Designing a minibinder against immunity protein 8

The target was immunity protein 8 of a polymorphic toxin system from Actinomycetes: MPVGVSGYGPAMPKLVVEIHVPLVPAPDVADGEYEYPWILDLDDYVMDLDEETDGAECLDDSEDYDGSYVFFITGSSEEKLLAIASKIAARSGVPAGAFAMVTDDEAEGFGMGRRVELPAR

The starting binder was 66 residues long: SEEEQLQAIIREFQEEFPLLTEAEIRTVAEAKLAYLREPESAANRRRYRRAYRIAKILNKFPAPRQ

Folding the sequences together gives this model.
């Protein structure tokens, strides 16, 4: 948890981009193999964001919501976060229909804010 | 001992992640132990965070079981 900041001006909500990926089992998964290898692949990808130079990072909140698996990224500009979301949507093996929600860390729940179709062009 | 520390961590994670197999629990427990023994290692911190995130995913969407 970030340290509270007395002496900073009014608290501004921190920008968060939710990346909603339809929760679709991968095709041709053998018996006993994990049905959502793309979740694990995407999780590996977003984990590496915190090694990037511009401060982008994934939050530890990763949840299913309304038929989608949702990743949360923050720490950079809306433009950069949406570029990351677009790369995620375009990755091999990721189900079609991914979209972003531009929101913040004070939202009352998931899926709030402004919807952006991916890739954001 | 290292094994005693590992078993204690395993018991904690079994409670936190009731849907994981013993092998899946051991994987995240070993990553935590490696992190606890060398907390300044960036590689160990990343490995543990990754393993913990995977544990959460598998506990919510578990692999098919025999």
């Amino acid at each position: 948890m970030p340290v509270g900041v007395s002496g900073y001006g009014p608290a501004m909500p921190k920008l968060v981009v939710e990346i909603h990926v339809p929760l679709v089992p991968a095709p041709d998964v053998a018996d006993g193999e994990y049905e959502y290898p793309w979740i694990l692949d995407l999780d590996d990808y977003v984990m590496d964001l915190d090694e990037e130079t511009d401060g982008a990072e994934c939050l530890d909140d990763s949840e299913d919501y309304d038929g989608s698996y949702v990743f949360f990224i923050t720490g950079s500009s809306e433009e950069k976060l949406l570029a990351i979301a677009s790369k995620i949507a375009a990755r091999s093996g990721v189900p079609a229909g991914a979209f972003a929600m531009v929101t913040d860390d004070e939202a009352e729940g998931f899926g709030m804010g402004r919807r952006v179709e991916l890739p954001a062009r | 001992s290292e094994e005693e520390q590992l078993q204690a961590i395993i018991r904690e994670f079994q409670e936190e992640f009731p849907l994981l197999t013993e092998a899946e629990i051991r994987t995240v427990a070993e990553a935590k132990l490696a992190y606890l023994r060398e907390p300044e290692s960036a590689a160990n911190r990343r490995r543990y965070r990754r393993a913990y995130r995977i544990a959460k995913i598998l506990n919510k969407f578990p692999a098919p079981r025999q």

The site ran along an acidic target helix bearing Asp43, Asp44, Asp48 and Glu51, and on to a more hydrophobic patch around Leu23, Tyr34, Ile39 and Tyr69. The binder faced it with its third helix and the following loop. Every structure and outcome here was computed, with no measured affinity behind it.

The starting binder served as the initial running best. The first design changed its glutamate 2 to leucine and leucine 58 to alanine. Glu2, in the first helix, had no lasting target contact, while Leu58, in the third, rested against the target's Tyr34. The result was a large predicted loss. No reliable binding arrangement emerged, and the effects of the two mutations could not be separated.

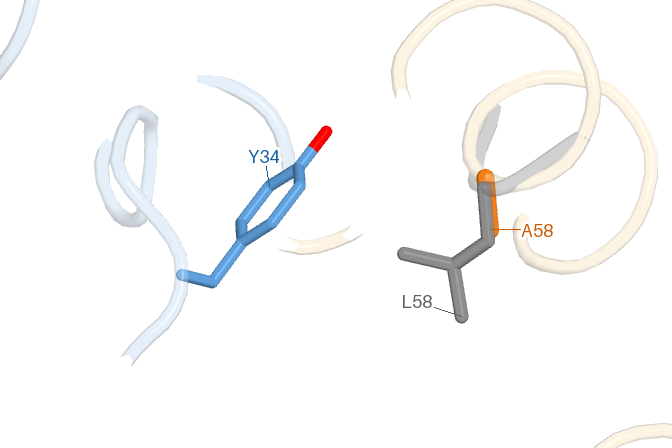
Leucine 58 to alanine is overlaid on the earlier pose beside target Tyr34, with the old side chain gray, the new one orange and the target blue. In every panel, a dashed line is a polar contact in that particular model; only those that persist from model to model count as bonds in the text.

Next came arginine 46 to asparagine, in the third helix, where the arginine formed salt bridges with the target's Asp48 and Glu51. This was predicted to be helpful, and the design became the running best. Asn46 lay against Glu51, while the binder's Arg50 gained a salt bridge to that glutamate and lost its packing against target Asp44. Perhaps a shorter, neutral neighbor gave Arg50 better access to Glu51.

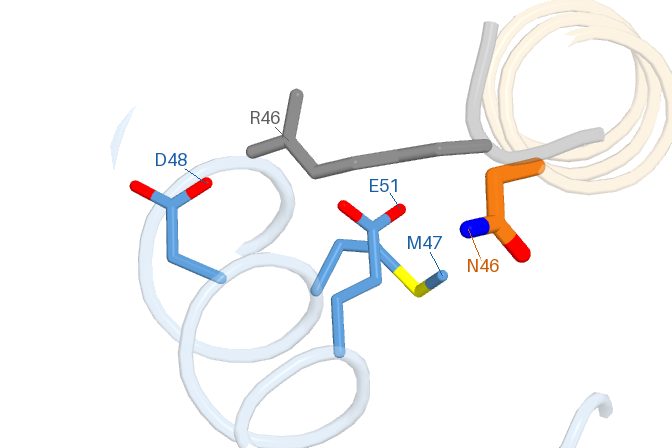
Arginine 46 to asparagine is shown with target Met47, Asp48 and Glu51.

With Asn46 in place, a design changed arginine 50 to isoleucine. From the third helix, Arg50 paired with the target's Asp44, Asp48 and Glu51, packed against Met47 and hydrogen-bonded to its backbone. The mutation was predicted to destabilize the complex greatly. The binder's placement became uncertain, plausibly because a short hydrocarbon offered those acids neither charge nor hydrogen bonds.

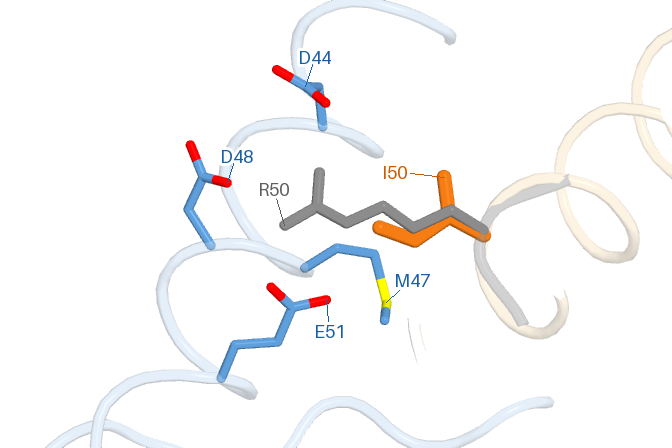
Arginine 50 to isoleucine is overlaid on the earlier pose near target Asp44, Met47, Asp48 and Glu51.

Leucine 58 to alanine was then tried alone, shortening the side chain that met the target's Tyr34. The predicted loss was large, with no dependable pose. This mutation thus needed no help from position 2 to do damage, probably because alanine covered too little of the aromatic ring.

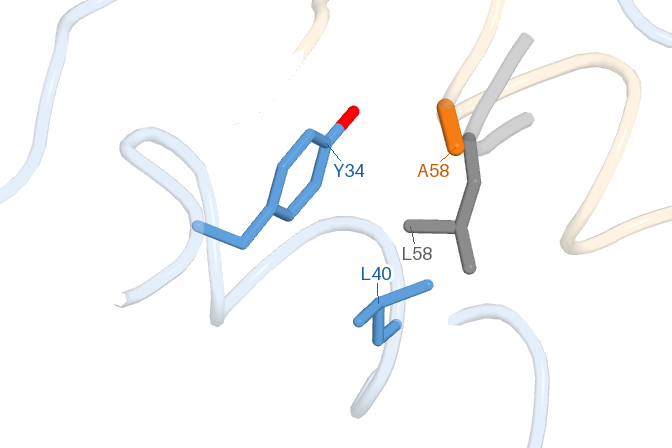
Leucine 58 to alanine appears beside target Tyr34 and Leu40.

Another design changed arginine 50 to tryptophan, again at the contact with the target's acidic cluster and Met47. It was predicted to be very harmful, and the complex could not be modelled with confidence. Bulk and a ring able to donate a hydrogen bond apparently could not replace a flexible, charged side chain.

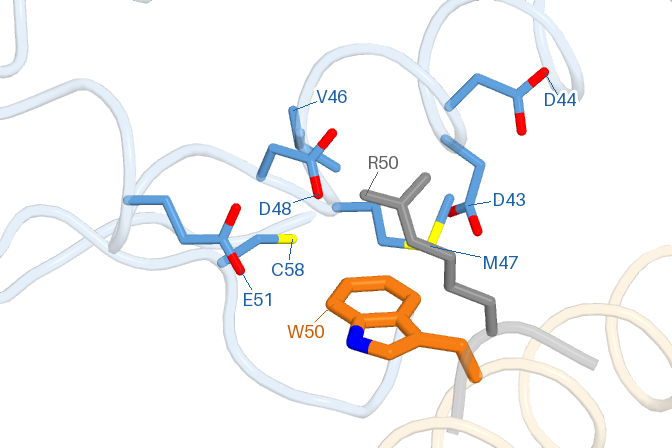
Arginine 50 to tryptophan is drawn among target residues including Asp44, Met47, Asp48 and Glu51.

Arginine 50 to histidine put a smaller, polar ring where those same salt bridges had been. A large predicted loss followed, leaving the pose unresolved. Histidine, shorter than arginine and mostly uncharged at neutral pH, was probably unable to span the acids.

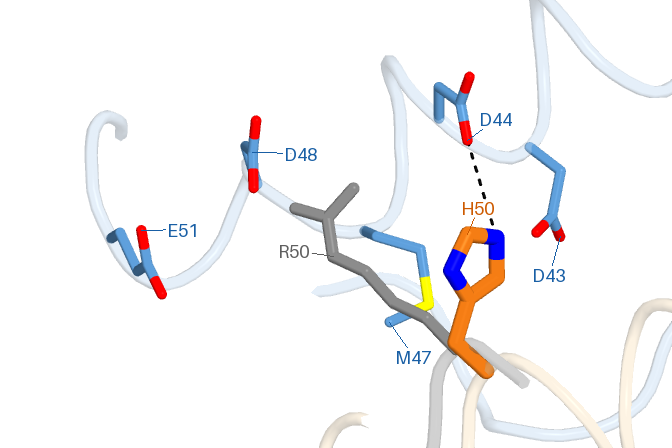
Arginine 50 to histidine is shown with target Asp43, Asp44, Met47, Asp48 and Glu51.

At the binder's C terminus, glutamine 66 to asparagine shortened a residue that only grazed the target's Asp31. This was predicted to be harmless but no improvement, so the running best stood. Asn66 made no persistent contact, suggesting that the tip contributed little.

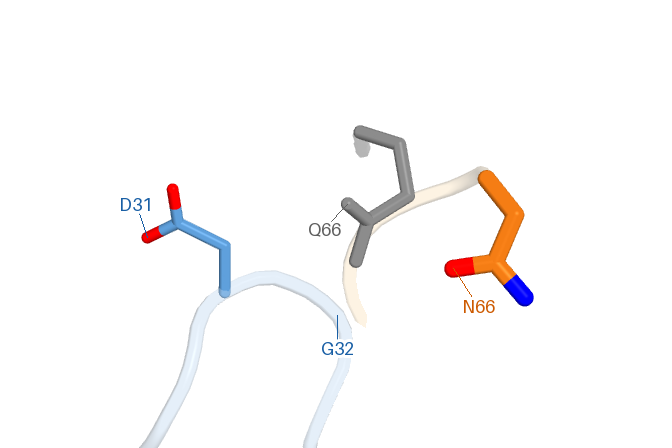
Glutamine 66 to asparagine appears near target Asp31 and Gly32.

The next design combined phenylalanine 13 to leucine with alanine 63 to valine. Phe13, in the first helix, had no regular contact with the target, and Ala63, in the loop, brushed the target's Gly32 and Tyr34. Together they brought a predicted gain, and both entered the running best. Val63 packed against Tyr34, while Leu13 stayed out of the interface. Extra nonpolar contact was a plausible reason, although neither mutation was tested alone.

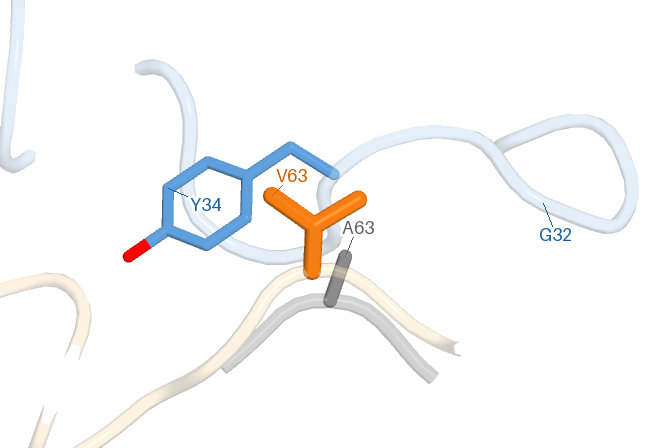
Alanine 63 to valine is drawn with target Gly32 and Tyr34.

Glutamine 5 to glutamate was then paired with asparagine 46 to arginine. Gln5, in the first helix, lay outside the interface, and Asn46 touched the target's Glu51. The pair was predicted to be harmful and was dropped. Arg46 regained its salt bridges to target Asp48 and Glu51, but the binder's Arg49 lost its bridge to target Asp50, and Arg50 lost its bonds to Glu51 and the Met47 backbone. That fitted the idea of neighboring arginines competing, though Glu5 may also have mattered.

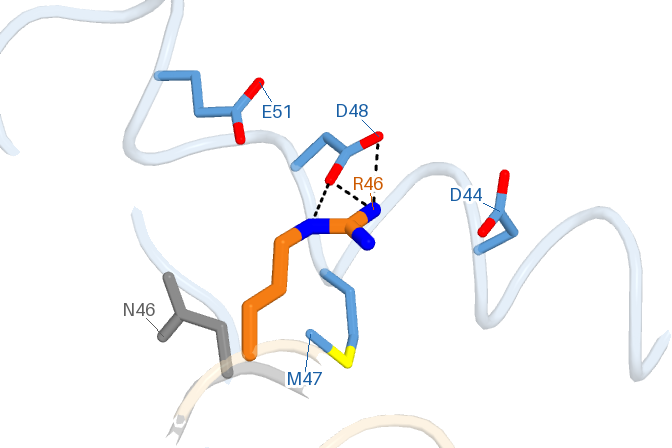
Asparagine 46 to arginine is shown with target Asp44, Met47, Asp48 and Glu51.

Arginine 50 to histidine returned alongside valine 63 to phenylalanine, altering contacts with the target's acidic helix and Tyr34, respectively. The predicted loss was severe, and no trustworthy pose remained. His50 had done similar damage alone, so little could be learned about Phe63.

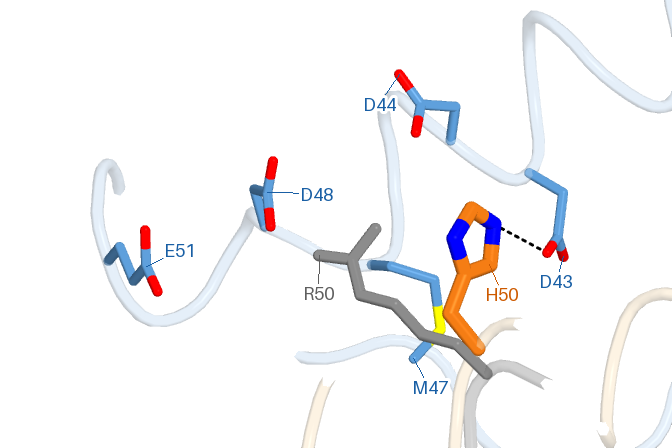
Arginine 50 to histidine appears among target Asp43, Asp44, Met47, Asp48 and Glu51.

Another pairing was arginine 50 to tyrosine with leucine 58 to valine. The arginine had bridged the target's acids, and the leucine had leaned on its Tyr34. This was predicted to destabilize the complex strongly, with no clear docking position. Lost charge, shorter hydrophobic reach or both could have been responsible.

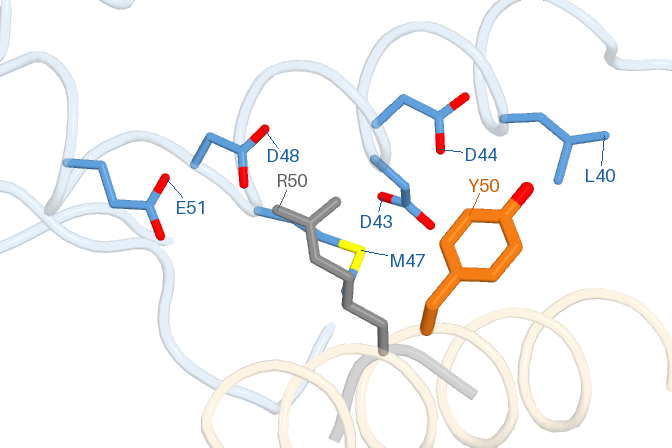
Arginine 50 to tyrosine is drawn with target residues including Asp44, Met47, Asp48 and Glu51.

Leucine 58 to alanine was tried again, now with the binder's Val63 also touching the target's Tyr34. Once more it was predicted to be very harmful. This time a pose emerged, in which Ala58 made no stable contact. The binder's Arg53 traded its salt bridge with target Asp60 for a backbone hydrogen bond, and Val63 reached target Gly32 and Glu33. Meanwhile, Asn46 left target Glu51, and the binder's Phe61 lost its backbone hydrogen bond to Tyr34. Leucine therefore seemed to help seat the wider interface.

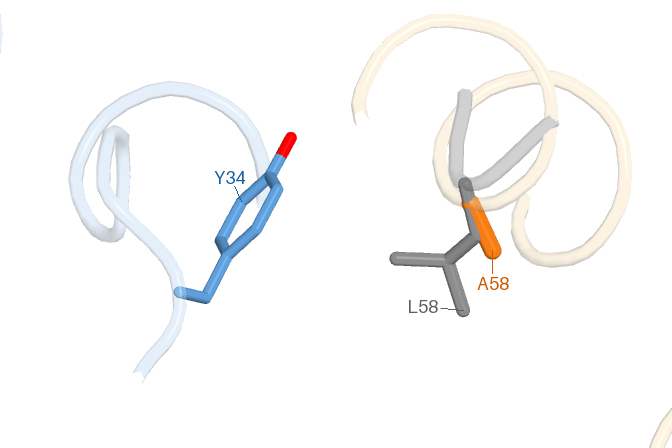
Leucine 58 to alanine is shown beside target Tyr34.

In the loop, valine 63 to proline replaced another side chain resting on the target's Tyr34. It was predicted to stabilize the complex, giving a new running best. Pro63 kept that contact, and the binder's Pro64 now settled against target Gly32 and Glu33. Proline's restricted backbone may have held the loop in a shape that suited this surface.

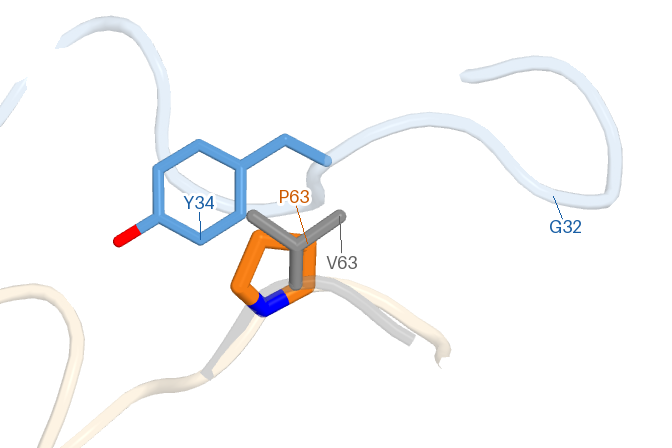
Valine 63 to proline appears with target Gly32 and Tyr34.

Then came arginine 53 to tyrosine, in the third helix. Arg53 formed salt bridges with the target's Asp43 and Asp60, packed against Asp43 and Met47, and hydrogen-bonded to Ser62 and the Leu59 backbone. The outcome was a large predicted loss, without a credible pose. A neutral ring probably could not sustain that polar network.

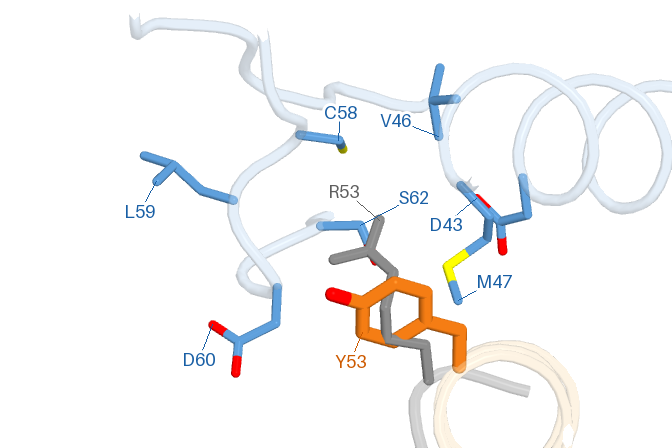
Arginine 53 to tyrosine is drawn with target residues including Asp43, Met47, Leu59, Asp60 and Ser62.

A further design joined arginine 50 to asparagine with proline 62 to valine. Arg50 engaged the target's acidic cluster, whereas Pro62, in the loop, only skimmed its Tyr34. The combination was predicted to be highly harmful, and the binder could not be placed reliably. Losing Arg50 was the likelier cause, given its other replacements, but Val62 was never tested separately.

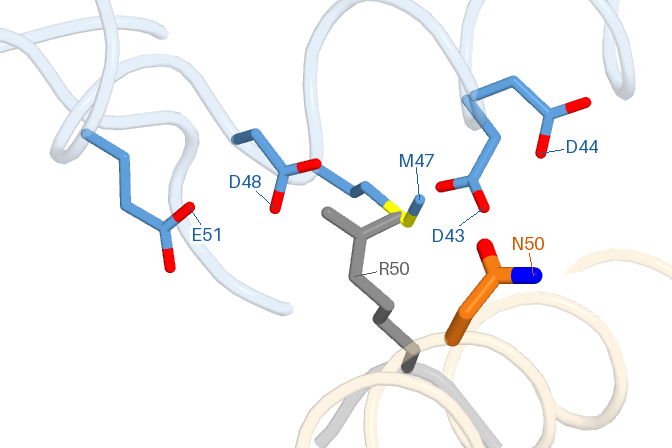
Arginine 50 to asparagine is shown with target Asp43, Asp44, Met47, Asp48 and Glu51.

Arginine 49 to glutamine and isoleucine 57 to valine came together, both in the third helix. Arg49 lay against the target's Met47, paired with Asp50 and Asp60, and hydrogen-bonded to the Cys58 backbone. Ile57 nestled against the target's Ile39, Leu40 and Asp43. A steep predicted loss resulted, and the new contacts were uncertain. One mutation removed a charge and the other trimmed nonpolar packing, so either might have contributed.

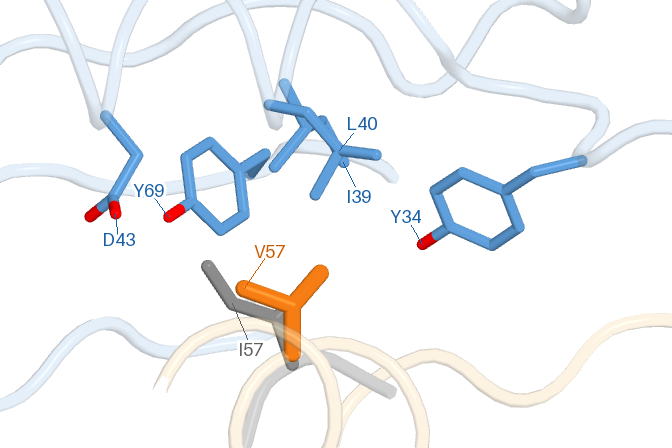
Isoleucine 57 to valine appears with target Tyr34, Ile39, Leu40, Asp43 and Tyr69.

Arginine 49 to isoleucine changed only the residue that bridged the target's Asp50 and Asp60. It was predicted to destabilize the complex severely. No convincing pose was found, suggesting that a nonpolar side chain near target Met47 could not make up for arginine's charge and reach.

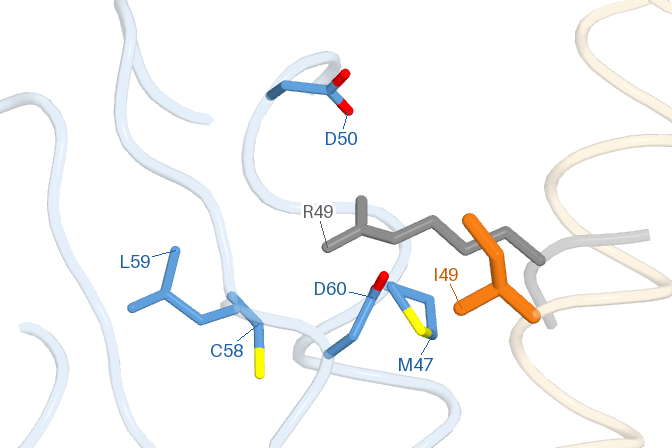
Arginine 49 to isoleucine is drawn with target Met47, Asp50, Cys58, Leu59 and Asp60.

The best design overall carried Leu13, Asn46 and Pro63, with a confidently modelled interface and a large predicted gain over the start: SEEEQLQAIIRELQEEFPLLTEAEIRTVAEAKLAYLREPESAANRNRYRRAYRIAKILNKFPPPRQ

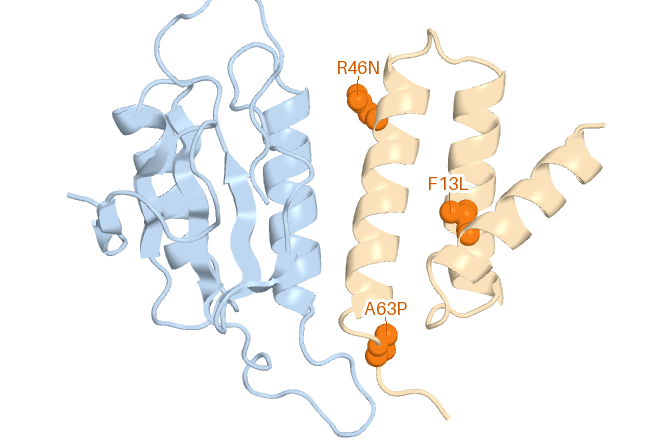
The whole final complex is shown with the target pale blue, the binder pale orange and side chains that differ from the start as orange spheres.

Taken together, the predictions favored long, positively charged arginines at binder positions 49, 50 and 53, facing the target's acids around Met47, with a small, neutral asparagine at 46. Farther along, they favored leucine at 58 and a compact proline at 63, near the target's Tyr34. Leu58 was not a steady contact in the final model, yet every design that shortened it suffered. The binder's Ile57 and Phe61 supplied hydrophobic packing, and Lys56 and Lys60 added polar contacts, though none was tested alone. The predictions argued against replacing the central arginines with neutral side chains, crowding them with another arginine at 46, or shrinking Leu58.